The starting design is a 65-residue helical minibinder that lays its first and third helices against a mostly helical surface of its target, an HTH arsR-type domain-containing protein from Gammaproteobacteria.

Target sequence: MNESQAIDCFSALAHSVRLSIFRQLISSGCSGVSAGAIGEAVGAAPSKVSFHVAALERAGLASSQRVSRQIIYRINIEKLAELFGYLMTDCCKNDPDLLSCCGIALDDQSKAPPGNNDA

Starting design: SSSQELLELAPEVLAKLAAELIGEDNEDVQEVVKEVKEALENGASEEELAKILKKAMKLIMGFIS

Structure prediction before any mutation:
Amino acid sequence: MNESQAIDCFSALAHSVRLSIFRQLISSGCSGVSAGAIGEAVGAAPSKVSFHVAALERAGLASSQRVSRQIIYRINIEKLAELFGYLMTDCCKNDPDLLSCCGIALDDQSKAPPGNNDA
Amino acid sequence: SSSQELLELAPEVLAKLAAELIGEDNEDVQEVVKEVKEALENGASEEELAKILKKAMKLIMGFIS
């Protein structure tokens, strides 16, 4: 990850509606969440949800999958981990206390399902 | 430094994310939000912004983990 990519992530999150949507993605974990369910939780029409999730997707923070007649959105936890890892290295000078707290964000990205473990 | 734009953007965004995830009533969240507000109003140094950023990241990582 480079500085431009990190700025793109924060620019995508720099919106109150997108932060609320992102909370729904985090809470849903690997199961994901429909546009309709997000809309109900954040008080937004489905087209507004789709518009904002597209911005999160362009930054790599979310993905979508069509399941039957619904679009299911999921968090990209690996991208979030990359973002925090970049910040720790570049902006926080690899602070040992912060690195030790980053276990879930830097954990195995290929095998462990989200929400499976404690820390 | 090359990180100046990130140090101005990231603490505010992560403080708001922490408030969304954990709740605005949480004392640690309130402290970070206040520190970001003061930093933006007073023109904080890179070191001060990095300290606020660390606090916000620690809150979010503790909540997610």

Along helix 1, binder L6, L9, A10, V13 and L14 surround target F10. Farther on, binder L17 meets target L19 and F22, and binder E20 hydrogen-bonds to target S20 and R23. On helix 3, binder M57, I60 and M61 gather around target F84, binder L53 rests against target L87 and C92, and binder K54 forms a salt bridge with target D95.

All structures here are models, and every effect on binding is a computed estimate that no experiment has checked. Each step makes mutations in the best binder so far, called the template, and is judged against it.

The first step, E47K, leaves predicted binding about the same. Neither the glutamate nor the lysine keeps a steady contact with the target, which probably explains why reversing this charge on helix 3 matters so little. The starting design remains the template.

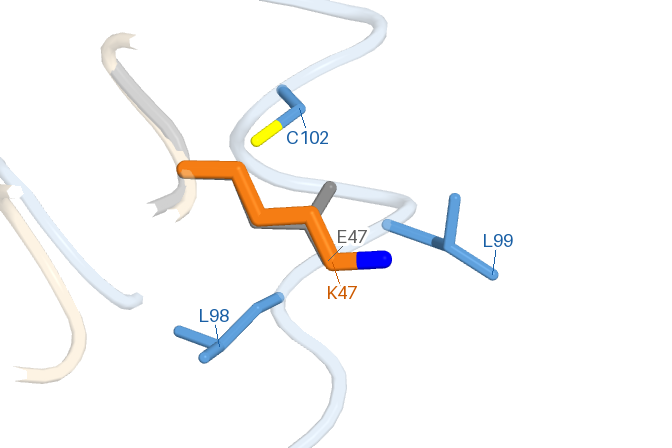
E47K near target L98, L99 and C102, with the old binder laid onto the new pose, the old side chain in gray, the new one in orange and target residues in blue. The close-ups each come from a single predicted structure, whose polar contacts are dashed; some don't hold up in repeat predictions, and the text doesn't count them.

Next, V13M+L14M is predicted to be severely damaging. In the template, binder V13 fits against target F10, L13 and A14, while binder L14 lies between target F10 and F84. With the methionines, the binder can no longer be placed reliably. Longer side chains may crowd this patch, but there is no trustworthy pose to confirm that or to single out either mutation. Both are dropped.

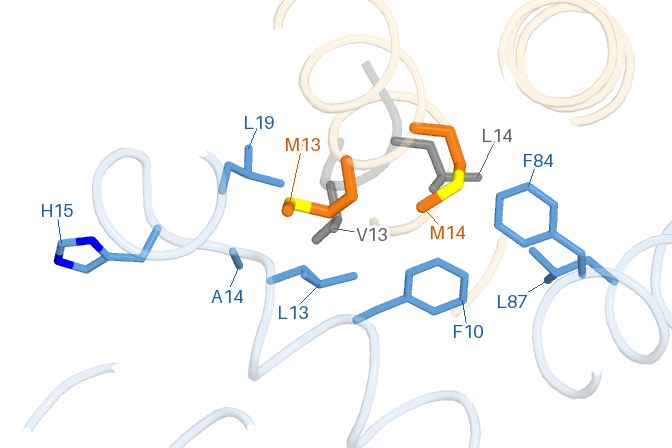
V13M+L14M with target F10, L13, A14 and F84.

S3R is expected to enhance affinity. The serine on helix 1 only grazes target E3 and D90, whereas the arginine lies along target E3 and makes a salt bridge and a backbone hydrogen bond with it. Binder S2 also gains a hydrogen bond to that glutamate, although binder L6 loses target Y86. A long, positive side chain seems well suited to this acidic spot, and the S3R design becomes the template.

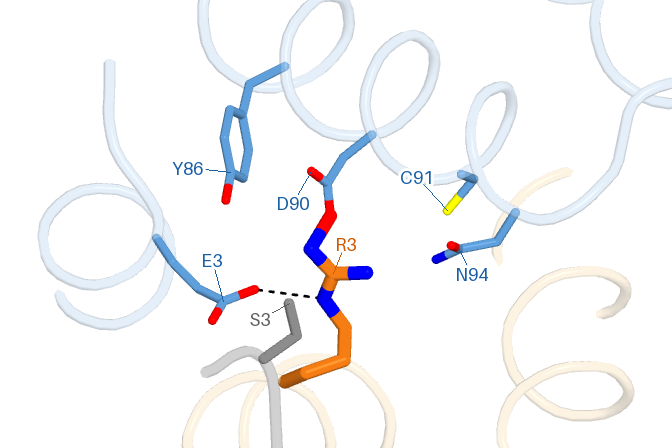
S3R beside target E3, Y86 and D90.

With E12K+S65Q, computed binding is essentially unchanged. Neither binder position, one on helix 1 and the other at the end of the chain, engages the target steadily before or after. Some contacts lapse elsewhere, including those of binder L6 and L53 with target L87, at no evident cost. The template stays as it is.

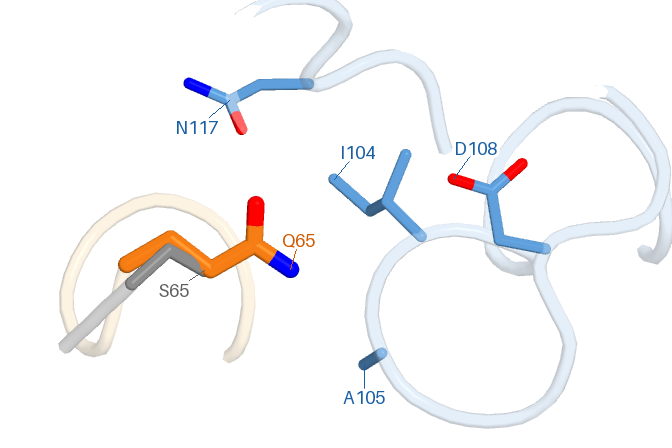
S65Q shown with target I104, A105, D108 and N117.

L6M+K54R is predicted to weaken binding greatly. Binder L6 nestles among target E3, A6, I7, F10 and L87; methionine keeps only I7 and F10 of these and adds Y86. Binder R3 also loses its salt bridge to target E3. Binder K54, which in this template's model lies against target L98, keeps that partner as arginine. The contacts point toward trouble on helix 1, though the paired mutations cannot be separated. Neither is kept.

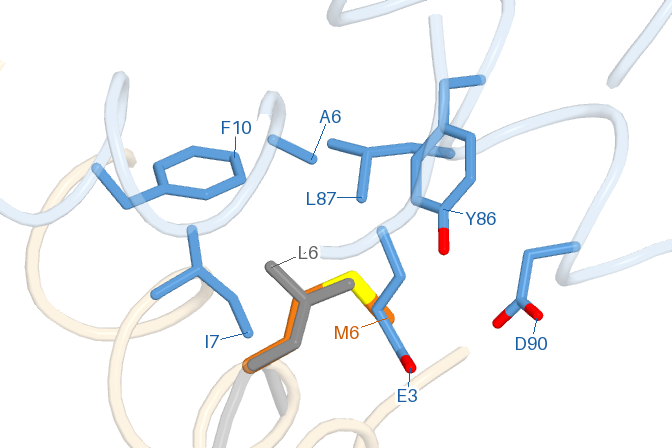
L6M among target E3, A6, I7, F10, Y86 and L87.

Computed binding goes down with A10S+M57I. Serine at binder position 10 still touches target F10, but brings a polar hydroxyl to an aromatic surface. Isoleucine at binder position 57 retains target F84 and L87 and adds M88. Meanwhile, binder R3 and L6 slip from target E3, breaking the salt bridge. The hydroxyl, the stiffer branched side chain or that lost pairing could each contribute, and the pair is set aside.

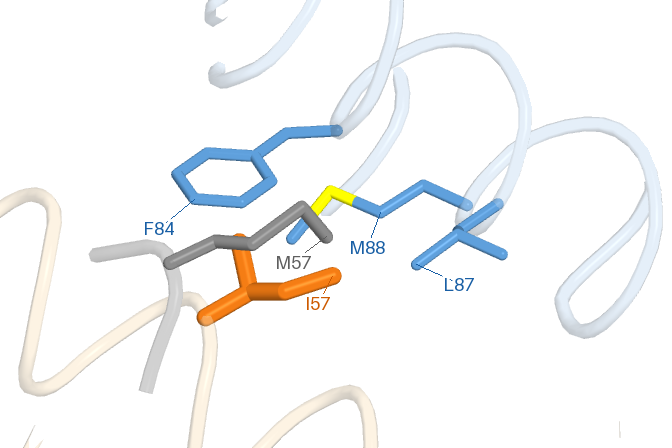
M57I with target F84, L87 and M88.

R3S+V13T is expected to reduce affinity. Returning binder position 3 to serine trades the arginine's hold on target E3 for a hydrogen bond to target D90. Threonine at binder position 13 keeps target F10 and L13 but loses A14. Threonine resembles valine in shape, so its polarity may be unwelcome here, but undoing S3R could account for the decline by itself. The template keeps R3 and V13.

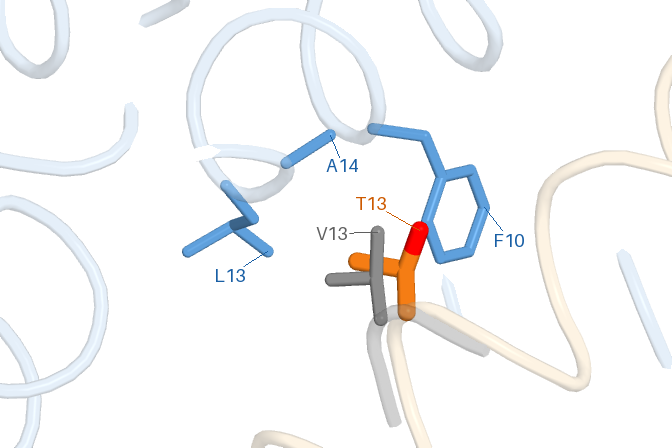
V13T against target F10, L13 and A14.

For A50L+I64M, predicted binding is stronger. Binder A50 scarcely reaches target C91, and the larger leucine settles against it. At the end of helix 3, binder position 64 exchanges target I26 for target I104, and binder K58 gains a contact with target D97. Longer nonpolar side chains plausibly improve the fit at both ends of this stretch of helix, although neither mutation can be credited alone. Both join S3R in the template.

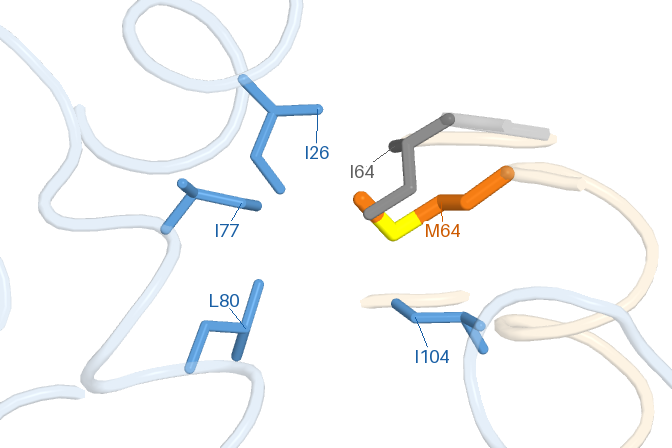
I64M with target I26, I77, L80 and I104.

K54M+S65Q is predicted to be tolerated, with no clear gain or loss. In the current template, binder K54 lies against target C92 and forms a salt bridge with target D95. Methionine gives up the bridge but touches target C92, L99 and C102, so nonpolar contact may make up for the lost charge pair. Binder position 65 loses only a glancing contact with target G103. The mutations are not carried forward.

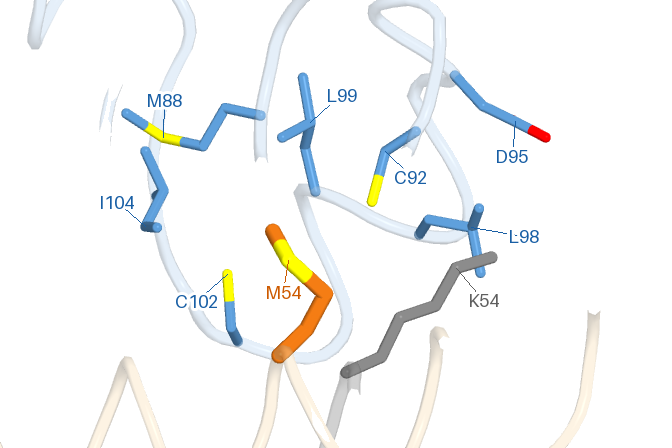
K54M near target C92, D95, L99 and C102.

L14I+M61L is predicted to weaken binding. Isoleucine at binder position 14 keeps target F10 and F84 and adds L87. At binder position 61, leucine holds target F84 and C102 but misses L98 and I104, which methionine reaches. Binder L17 also parts from target F22, and binder M57 from target F84. Both swaps preserve hydrophobicity, which suggests that shape and reach matter in this core. The template is unchanged.

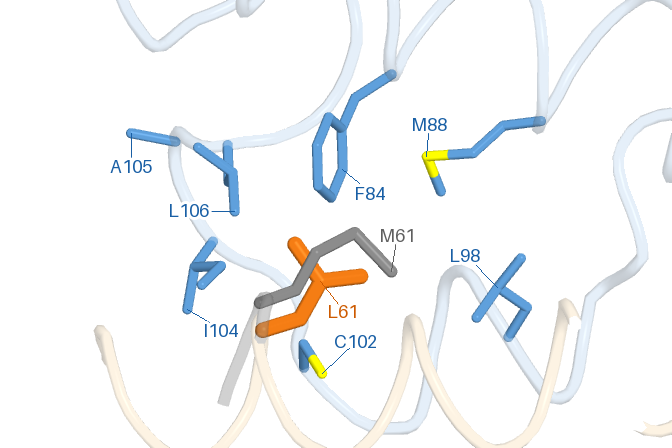
M61L among target F84, L98, C102 and I104.

With K54N, computed binding goes down. Asparagine leaves target C92 and D95 for target C101 and C102, hydrogen-bonding to the backbone of the latter, while binder M57 loses target F84 and L98. Since the methionine variant lacks the same salt bridge and is tolerated, charge alone is an unlikely explanation. More probably, a short polar side chain replaces neither lysine's charge nor its long hydrocarbon stem. Binder K54 stays.

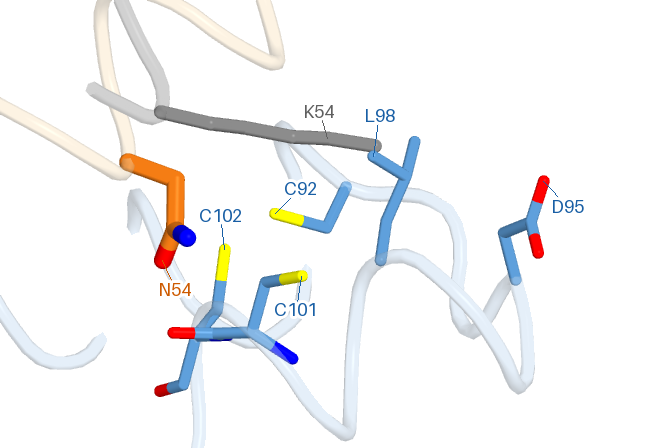
K54N with target C92, D95, C101 and C102.

E5R makes no appreciable difference to predicted binding. Glutamate and arginine both lean on target I7, presumably through the hydrocarbon part of the side chain, so the sign of the charge at the tip seems unimportant. The template retains E5.

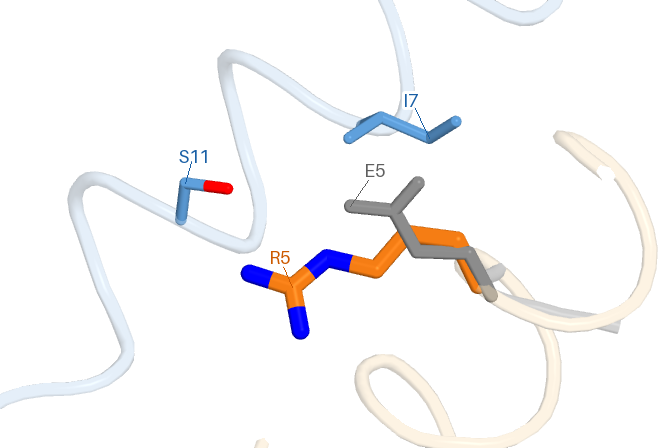
E5R beside target I7 and S11.

Predicted binding is weaker for L50E+L53I. Glutamate at binder position 50 stays against target C91 and adds a salt bridge to target K93. Binder L53 sits on target L87, but isoleucine only skims it and the nearby cysteines. The new bridge may not repay the looser packing or the cost of stripping water from a charged group, a reminder that an added interaction need not help overall. Both leucines remain.

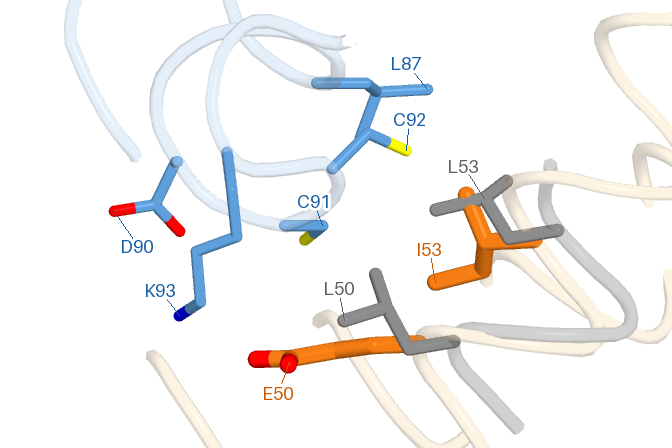
L50E+L53I with target L87, C91, C92 and K93.

G62A is predicted to be neutral. Alanine generally favors a helix more than glycine does, but neither residue has a lasting contact with the target here, and any benefit to helix 3 does not show in computed binding. The template is left alone.

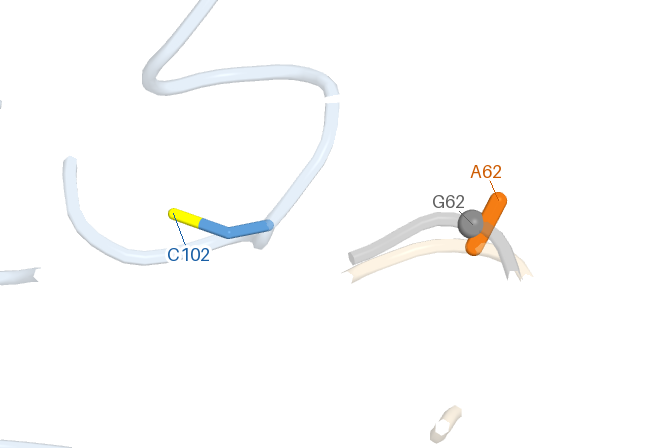
G62A shown with target C102.

M57W is expected to reduce affinity sharply. Binder M57 fits among target F84, L87, M88 and L98. Tryptophan keeps F84 and L98 but exchanges L87 and M88 for target L80 and C102. Its neighbors shift too: binder K54 loses packing with target D95, and binder K58 with target C101. The rigid double ring is probably too bulky for a space that flexible methionine can adapt to, and it is rejected.

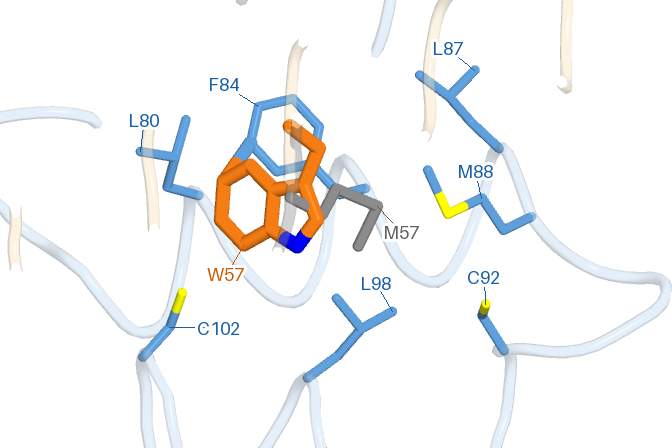
M57W among target L80, F84, L87, M88, L98 and C102.

I60F is predicted to be damaging. Binder I60 touches target F84, and phenylalanine keeps that contact while extending to target I26. Binder L17 and M64 also pick up target I26, whereas binder E20 loses target L19. These contacts do not readily explain the decline, though a larger ring may strain the fit beside target F84. The template keeps I60.

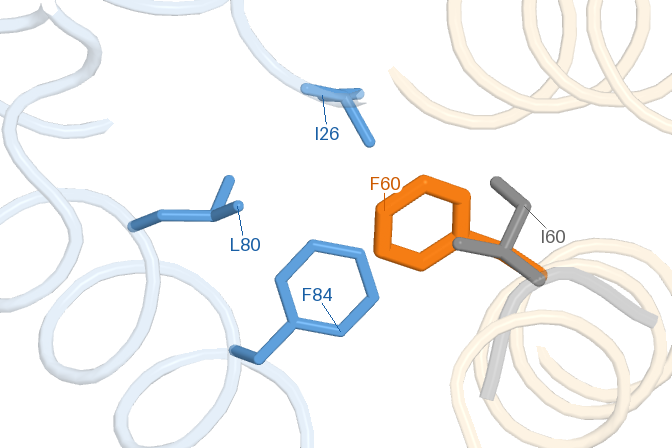
I60F with target I26, L80 and F84.

With L17A+L53D, computed binding goes down steeply. Binder L17 covers target L19 and F22, while alanine only brushes L19. Aspartate at binder position 53 gives up the leucine's contact with target L87 and finds no steady partner, and binder K54 loses target C92. Each binding helix thus surrenders a hydrophobic contact, a likely cause of the drop, though the share of each is unknown. Neither mutation is adopted.

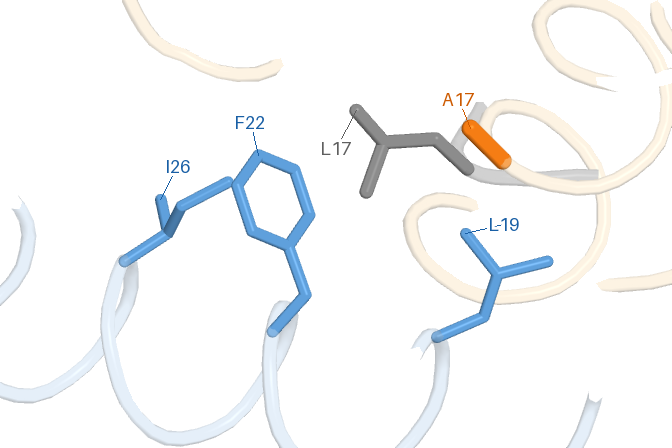
L17A near target L19, F22 and I26.

The best design overall is the starting sequence with S3R+A50L+I64M. Its predicted binding is far stronger than that of the start, and its interface is modeled with confidence.

Final design: SSRQELLELAPEVLAKLAAELIGEDNEDVQEVVKEVKEALENGASEEELLKILKKAMKLIMGFMS

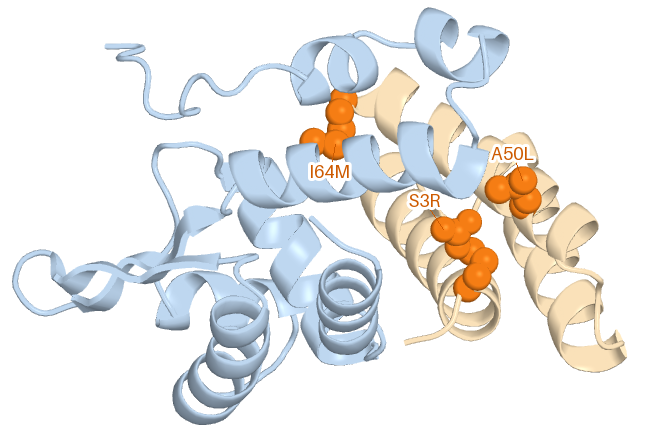
The whole final complex, with the target in pale blue, the binder in pale orange and the side chains from S3R+A50L+I64M as orange spheres.

The predictions favor a binder that covers target F10 and F84 with closely fitted, nonaromatic hydrophobic side chains. On helix 1, that means binder L6, L9, A10, V13 and L14 around target F10, followed by binder L17 on target L19 and F22. On helix 3, it means binder L53 on target L87 and binder M57, I60 and M61 around target F84. Binder L50 and M64, favored as a pair, extend this surface to target C91 and I104.

At the edges, the models prefer arginine at binder position 3, paired with target E3, and a long side chain such as lysine or methionine at binder position 54, where arginine is tried only in a pair that fares poorly. Binder E20 supplies hydrogen bonds but is never varied, and binder positions 5, 12, 47, 62 and 65 accept the changes tried. The clearest things to avoid in the binder are tryptophan at 57, phenylalanine at 60 and asparagine at 54. The paired mutations also argue, less directly, against shrinking or reshaping the hydrophobic core residues or making them polar.